Biochemist: Which surface does this nanobody cover on its target, the ApeI dehydratase-like domain-containing protein from Pseudoalteromonas luteoviolacea? Both chains are numbered sequentially.

Target: MNKEIKIPESQVVTENQQEVVLQLSITADVMYFQGHFPNAPVLPGVVLLDWAVQFAQRYFPFFSAHVMEVQALKFQKVIHPNSQVILNLNKSGDNKVVFRYHSCEGLHGAGRLLF

Starting nanobody: QVQLVESGGGLVQAGGSLRLSCAASGRVFKLIMAGWFRQAPGKERDIVAAIRTDDGKTYYADSVKGRFTISRDNAKNTVYLQMNSLKPEDTAVYYCNALIRLRSPNTLIFSWGQGTQVTVSS

In silico complex, binder last:
Amino acid sequence: MNKEIKIPESQVVTENQQEVVLQLSITADVMYFQGHFPNAPVLPGVVLLDWAVQFAQRYFPFFSAHVMEVQALKFQKVIHPNSQVILNLNKSGDNKVVFRYHSCEGLHGAGRLLF
Amino acid sequence: QVQLVESGGGLVQAGGSLRLSCAASGRVFKLIMAGWFRQAPGKERDIVAAIRTDDGKTYYADSVKGRFTISRDNAKNTVYLQMNSLKPEDTAVYYCNALIRLRSPNTLIFSWGQGTQVTVSS
Repeated sequence: MNKEIKIPESQVVTENQQEVVLQLSITADVMYFQGHFPNAPVLPGVVLLDWAVQFAQRYFPFFSAHVMEVQALKFQKVIHPNSQVILNLNKSGDNKVVFRYHSCEGLHGAGRLLF
Repeated sequence: QVQLVESGGGLVQAGGSLRLSCAASGRVFKLIMAGWFRQAPGKERDIVAAIRTDDGKTYYADSVKGRFTISRDNAKNTVYLQMNSLKPEDTAVYYCNALIRLRSPNTLIFSWGQGTQVTVSS
């Protein structure tokens, strides 16, 4: 039985059959350090991608338990600890979800998941 | 198909070292991002280390900083985790995860390995 990566606390802002909007509370306990020296914690892209998959699987019924393909992947502005970030999940057809992480600082990450 | 194949796990005494390998096989053009995760009994699966393969930037959990080193060999599509100064609390199943660019068709896939057990005895 596989246990999933720890996800941040979330609050549903909008939920319907085509769109889920979540407000995420990003705390230091879900963040990591760049390199071996102490510096500001960050979220690696692989973590953001896995979180998007976990939330998509939670809120949309799909036949596959696995992501088959990732498209249009983009990571931009760094997410800082103790911040609020909006995650938009938009379903397209029966097997696609577009995800976007954004805040008042701008876009943090986006992509399309094919299940 | 593409598979991530993990190796290097095992039993080691505290203070010892292990080197984990994660090799992508199949129609792989290159790894884009990769990470090592671990799950101890009764705990959540946590990222241990991650690497962006094009520029070599690395990321570490606070609990392993200074003891573990993630690295890559882009020619072999392989990511490594060198684990030094091992402690009993490092005991877990270690999983490799990667975003992989395929050669044909030229697409990106996200994949997990099967896991390898690391056991550190006191």

Structural biologist: It covers a largely hydrophobic helix, target G45 to D50, along with neighbouring loops, the strand around V70 and the N-terminal segment. All structures and binding effects here are model predictions, so experiments might tell a different story.

Biochemist: Round one is K57T+Y59D+L99F+L108P. Binder K57 grazes target Q34, Y59 rests on target Q34, V42 and P44, L99 meets target V70 and L73, and L108 forms a backbone hydrogen bond with V70. Does the variant retain, exceed or fall short of the starting binding?

Structural biologist: It falls far short in the prediction, with no reliable pose. Proline lacks an amide hydrogen and may disrupt the pairing with V70, but any of the four mutations could contribute.

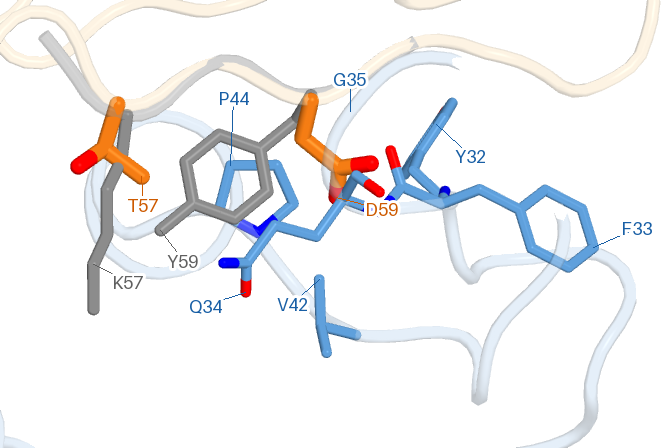
Y59D and K57T overlaid on the earlier pose near target Q34, V42 and P44, with old side chains gray, new ones orange and target residues blue. Dashes in these pictures mark polar contacts in a single prediction; some don't hold up in repeat predictions, and the text doesn't count them.

Biochemist: Is binding impaired by Y59E alone, replacing that ring on target Q34, V42 and P44?

Structural biologist: Not at all; it's predicted to improve, making this the running best. Glutamate keeps V42 and P44. Backbone bonds to target G35 and F33 disappear, while binder F37 gains target V47 and binder I47 gains P44. Perhaps the framework settles closer to the helix.

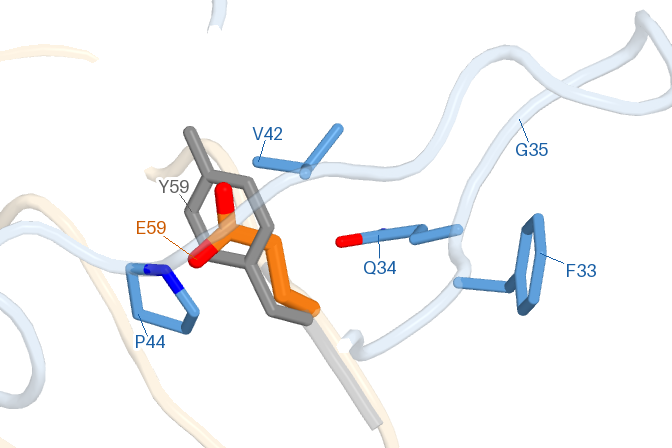
Y59E beside target Q34, V42 and P44.

Biochemist: Binder T58 now has no stable partner, L108 touches and hydrogen-bonds to target V70, and I109 brushes target M68. Would dropping T58N+L108M+I109F mean missing a better binder?

Structural biologist: No, predicted binding declines steeply and no convincing pose emerges. Reshaping two adjacent CDR3 residues might disturb the strand pairing, though T58N can't be excluded.

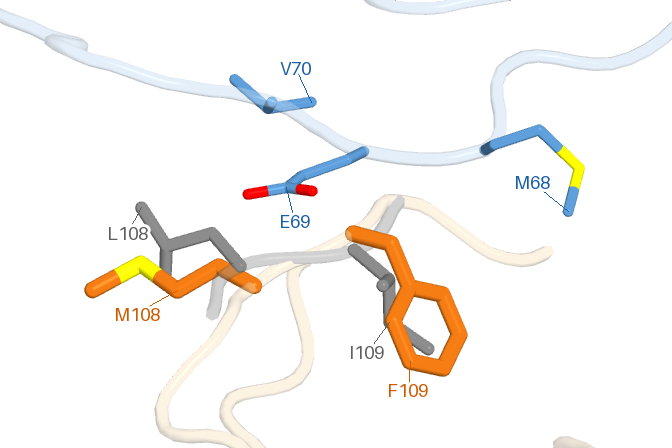
L108M and I109F overlaid on the earlier pose along target M68, E69 and V70.

Biochemist: Binder G35, in CDR1, only skims target V46. Your verdict on G35L: tighter, looser or the same?

Structural biologist: Much looser, by prediction, without a dependable pose. Glycine probably leaves space for the target helix that leucine would fill.

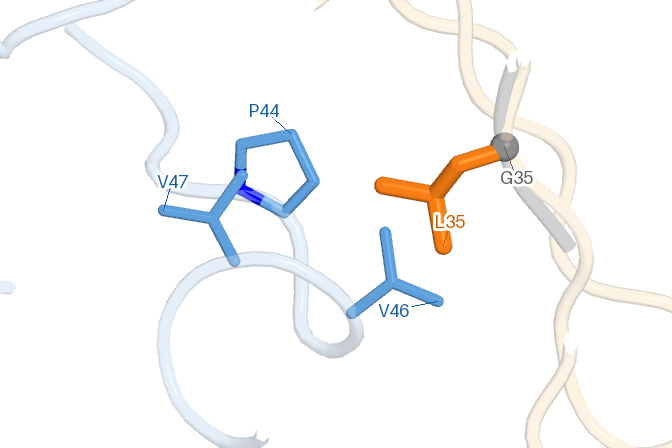
G35L overlaid on the earlier pose near target P44, V46 and V47.

Biochemist: How does A34S+G35N+L108R fare against the running best? Binder A34 and G35 lightly touch target V46, and L108 pairs with target V70.

Structural biologist: It's predicted to fare far worse, with no trustworthy placement. Crowding at binder position 35 would fit the leucine result, although the mutations aren't separated.

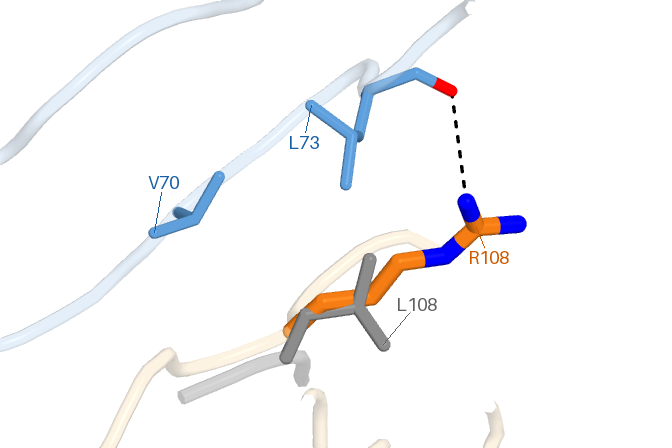
L108R with target V70 and L73.

Biochemist: Binder F110, in CDR3, lies against target V46, L49 and D50. Does F110P retain, exceed or fall short of the running best?

Structural biologist: It falls well short in the model, which finds no credible pose. Proline removes the broad ring covering the helix and constrains the backbone; either could explain it.

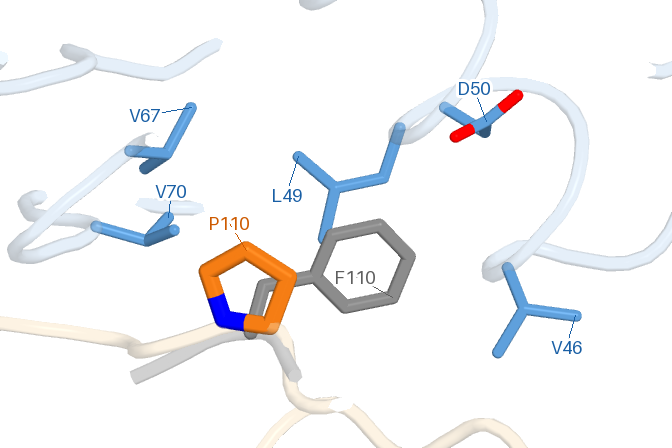
F110P overlaid on the earlier pose near target V46, L49 and D50.

Biochemist: Is binding impaired by L108T, given that the leucine both touches target V70 and bonds to its backbone?

Structural biologist: No, predicted binding is roughly preserved, and the running best stays. Threonine loses the packing but keeps the hydrogen bond, suggesting that the main chain matters most here.

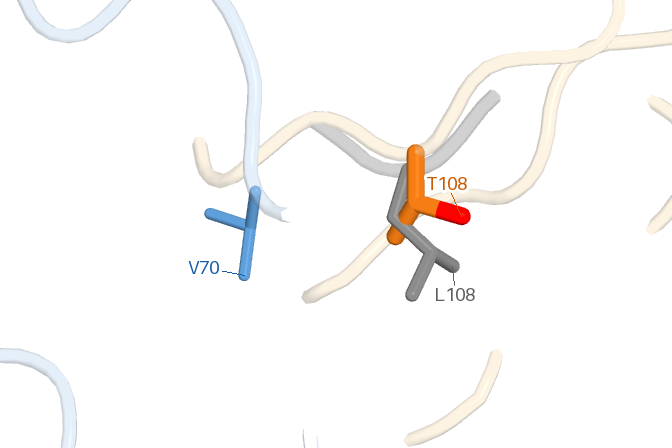
L108T beside target V70.

Biochemist: G35M puts a flexible side chain where binder glycine skims target V46. Would I miss a better binder by skipping it?

Structural biologist: No, computed binding drops sharply, leaving no reliable pose. Even a chain that can bend apparently finds no room.

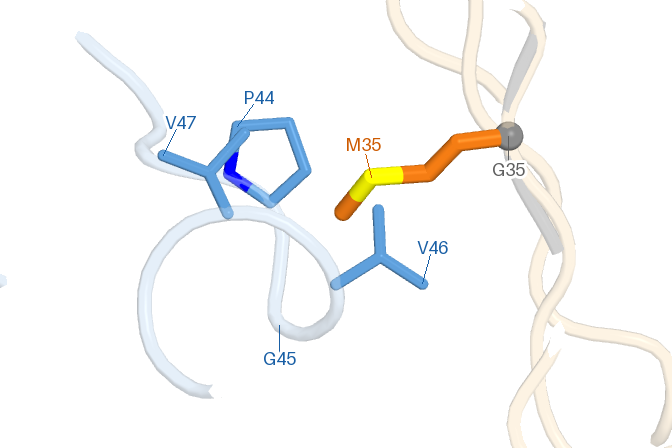
G35M overlaid on the earlier pose by target P44, G45, V46 and V47.

Biochemist: Binder T53 and K57, in CDR2, have no lasting contacts, while T107 in CDR3 leans on target E69. Is T53V+K57T+T107I tighter, looser or the same?

Structural biologist: Tighter, as predicted, and all three carry forward. Binder V53 and T57 remain unengaged, I107 keeps E69, and binder D62 picks up target Q34. Isoleucine may cover glutamate's methylene groups better, but its contribution isn't isolated.

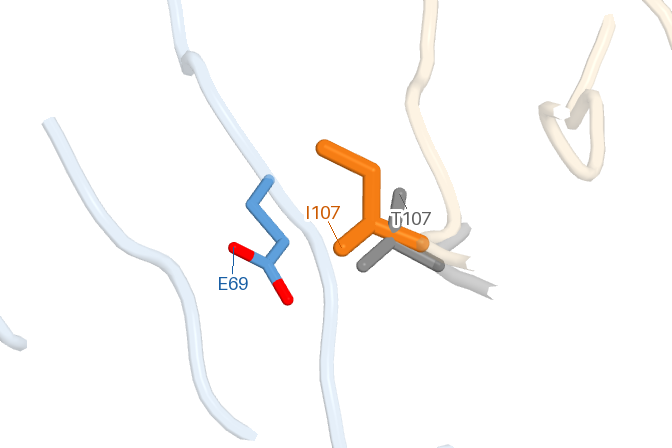
T107I next to target E69.

Biochemist: How does F29R+R52N+I100F+S104E fare? These positions span the three CDRs, and none consistently touches the target.

Structural biologist: It fares better in the prediction and becomes the running best. The replacements make no steady contacts either, although binder W112 now reaches target D50. The effect may be indirect; the contacts don't identify its source.

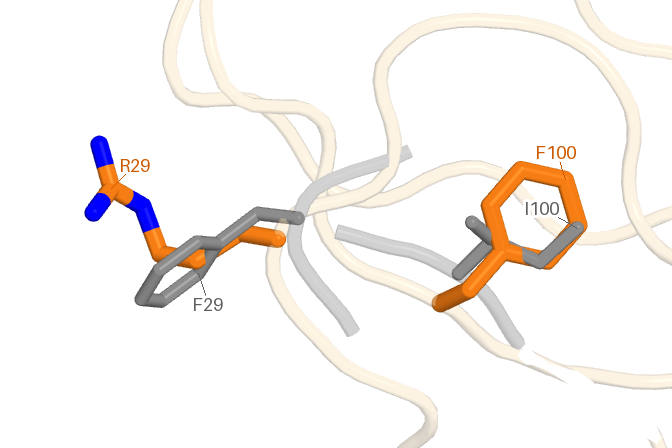
F29R and I100F, with no target residue close enough to draw.

Biochemist: Binder A50 sits against target P44, L99 against target V70, and F110 against target V46, L49 and D50. Does A50L+L99Y+F110Q match, exceed or fall short of the running best?

Structural biologist: It's predicted to fall far short, with no convincing pose. Two snug positions grow while a hydrophobic ring gives way to a polar amide, so crowding and lost packing are both plausible.

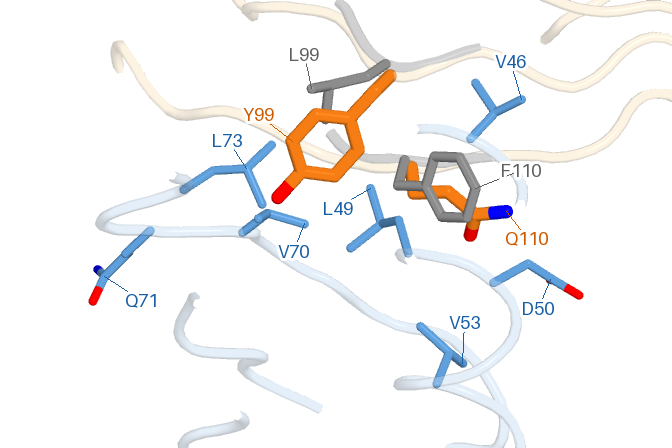
F110Q and L99Y overlaid on the earlier pose near target V46, L49, D50 and V70.

Biochemist: Binder M33, in CDR1, nestles among target G45, V46, L49 and F75. Binder I107, L108 and I109 meet target E69, V70 and, faintly, M68. Is binding impaired by M33F+I107F+L108N+I109T?

Structural biologist: Yes, severely, in the model. Binder F33 keeps V46 and F75 and gains target L73, but loses G45 and L49. Binder F107 holds E69, N108 keeps only the backbone bond, and T109 hydrogen-bonds to M68's backbone. A rigid ring may fit methionine's niche poorly, though the blame could be shared.

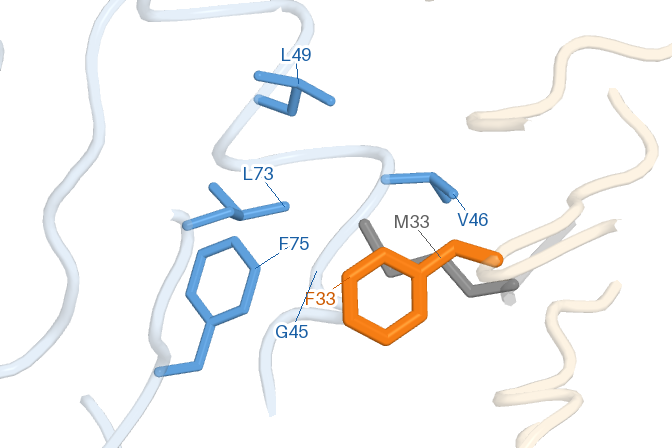
M33F among target G45, V46, L49, L73 and F75.

Biochemist: Binder A50 touches target P44, E59 now rests on target F33, and F110 covers target V46, L49 and D50. Would leaving out A50G+E59D+F110Y cost me a better binder?

Structural biologist: No, expected binding declines. Glycine loses P44, and the shorter aspartate merely brushes nearby loop residues. Tyrosine keeps L49 and hydrogen-bonds to D50 but loses V46, while binder W112 loses D50. The new bond seemingly can't offset the lost packing.

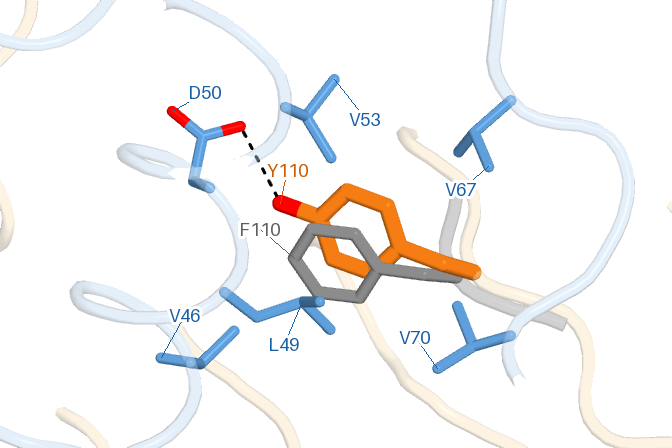
F110Y near target V46, L49 and D50.

Biochemist: Your verdict on A34Y+G35D+L99I+L108I? Binder A34 and G35 graze target V46, while L99 and L108 both contact target V70.

Structural biologist: Much looser, by prediction, with no dependable pose. Added bulk and charge beside hydrophobic V46 are likelier causes than the conservative isoleucines, but that remains an inference.

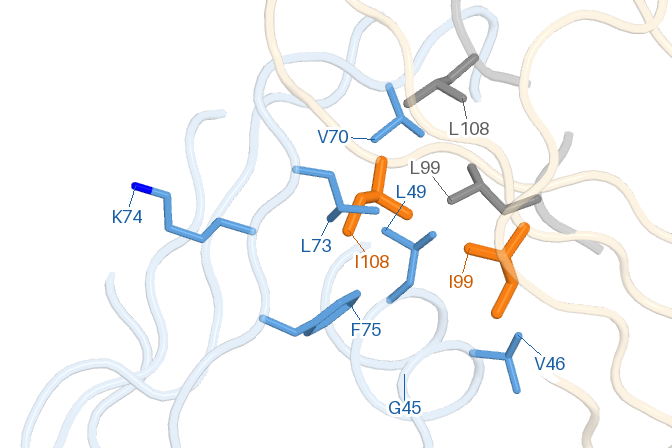
L108I and L99I overlaid on the earlier pose near target V70 and L73.

Biochemist: How does M33L+E59Y+I107E fare? Binder M33 contacts target G45, V46, L49 and F75, E59 contacts target F33, and I107 contacts target E69.

Structural biologist: It's predicted to fare worse. Leucine loses L49, and binder E107 still touches E69 but brings like charges together. Tyrosine restores its original contacts, and the backbone bonds to target G35 and F33 return, yet that arrangement was already less favored. Each mutation could contribute.

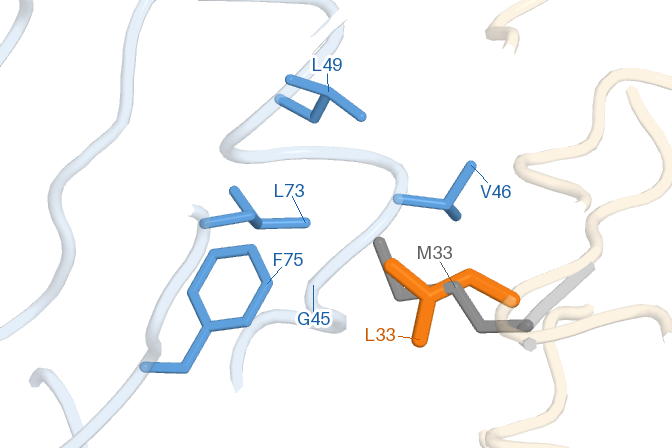
M33L among target G45, V46, L49 and F75.

Biochemist: Binder I32 in CDR1 and G56 in CDR2 lack steady partners, L108 pairs with target V70, and I109 grazes target M68. Does I32Y+G56H+L108K+I109V retain, exceed or fall short of the running best?

Structural biologist: It exceeds it in the prediction, and all four are kept. Binder Y32 and H56 make no stable contacts, V109 still grazes M68, and K108 keeps the backbone bond without the packing. These contacts don't explain the gain.

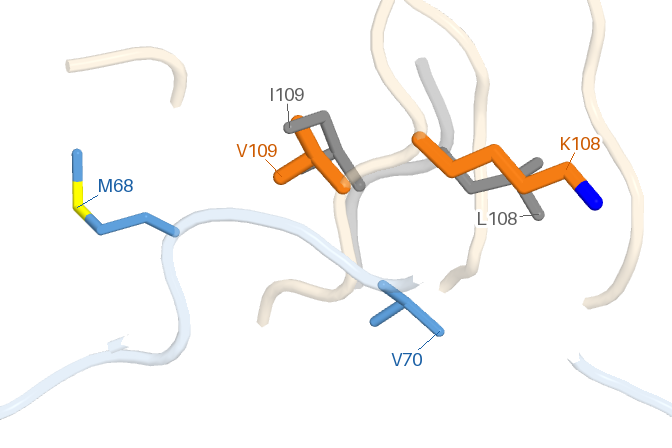
L108K and I109V beside target M68 and V70.

Biochemist: Which design is best overall?

Structural biologist: That last one, which combines Y59E, T53V+K57T+T107I, F29R+R52N+I100F+S104E and I32Y+G56H+L108K+I109V. It is predicted to bind far better than the start, with a confidently modelled interface.

Final nanobody: QVQLVESGGGLVQAGGSLRLSCAASGRVRKLYMAGWFRQAPGKERDIVAAINVDDHTTEYADSVKGRFTISRDNAKNTVYLQMNSLKPEDTAVYYCNALFRLREPNIKVFSWGQGTQVTVSS

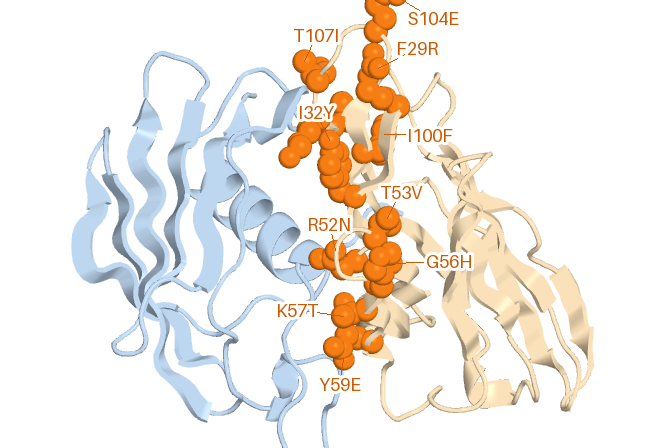
The whole final complex, with the target pale blue, the binder pale orange and side chains that differ from the start as orange spheres.

Biochemist: So what does this target want from a binder?

Structural biologist: The predictions favor hydrophobic cover for its helix: flexible methionine at binder 33 and phenylalanine at 110, both against target V46 and L49, with glycine at 35 apparently leaving clearance. Small A50 and aliphatic I47 in the binder meet target P44. Framework F37, R45 and W112 gather around target I5, with R45 hydrogen-bonding to target K3's backbone and W112 to target D50.

Along the target strand, they favor binder L99 against V70, an uncharged residue such as isoleucine at 107 beside E69, and a backbone bond from 108, where leucine, threonine and lysine all appear acceptable. At binder 59, glutamate is preferred to tyrosine, despite the lost hydrogen bonds.

The clearest things to avoid are larger residues at binder 35 and proline at 110. Proline at 108, an acid at 107 and replacements for M33 also look unfavorable, though they appear only alongside other mutations.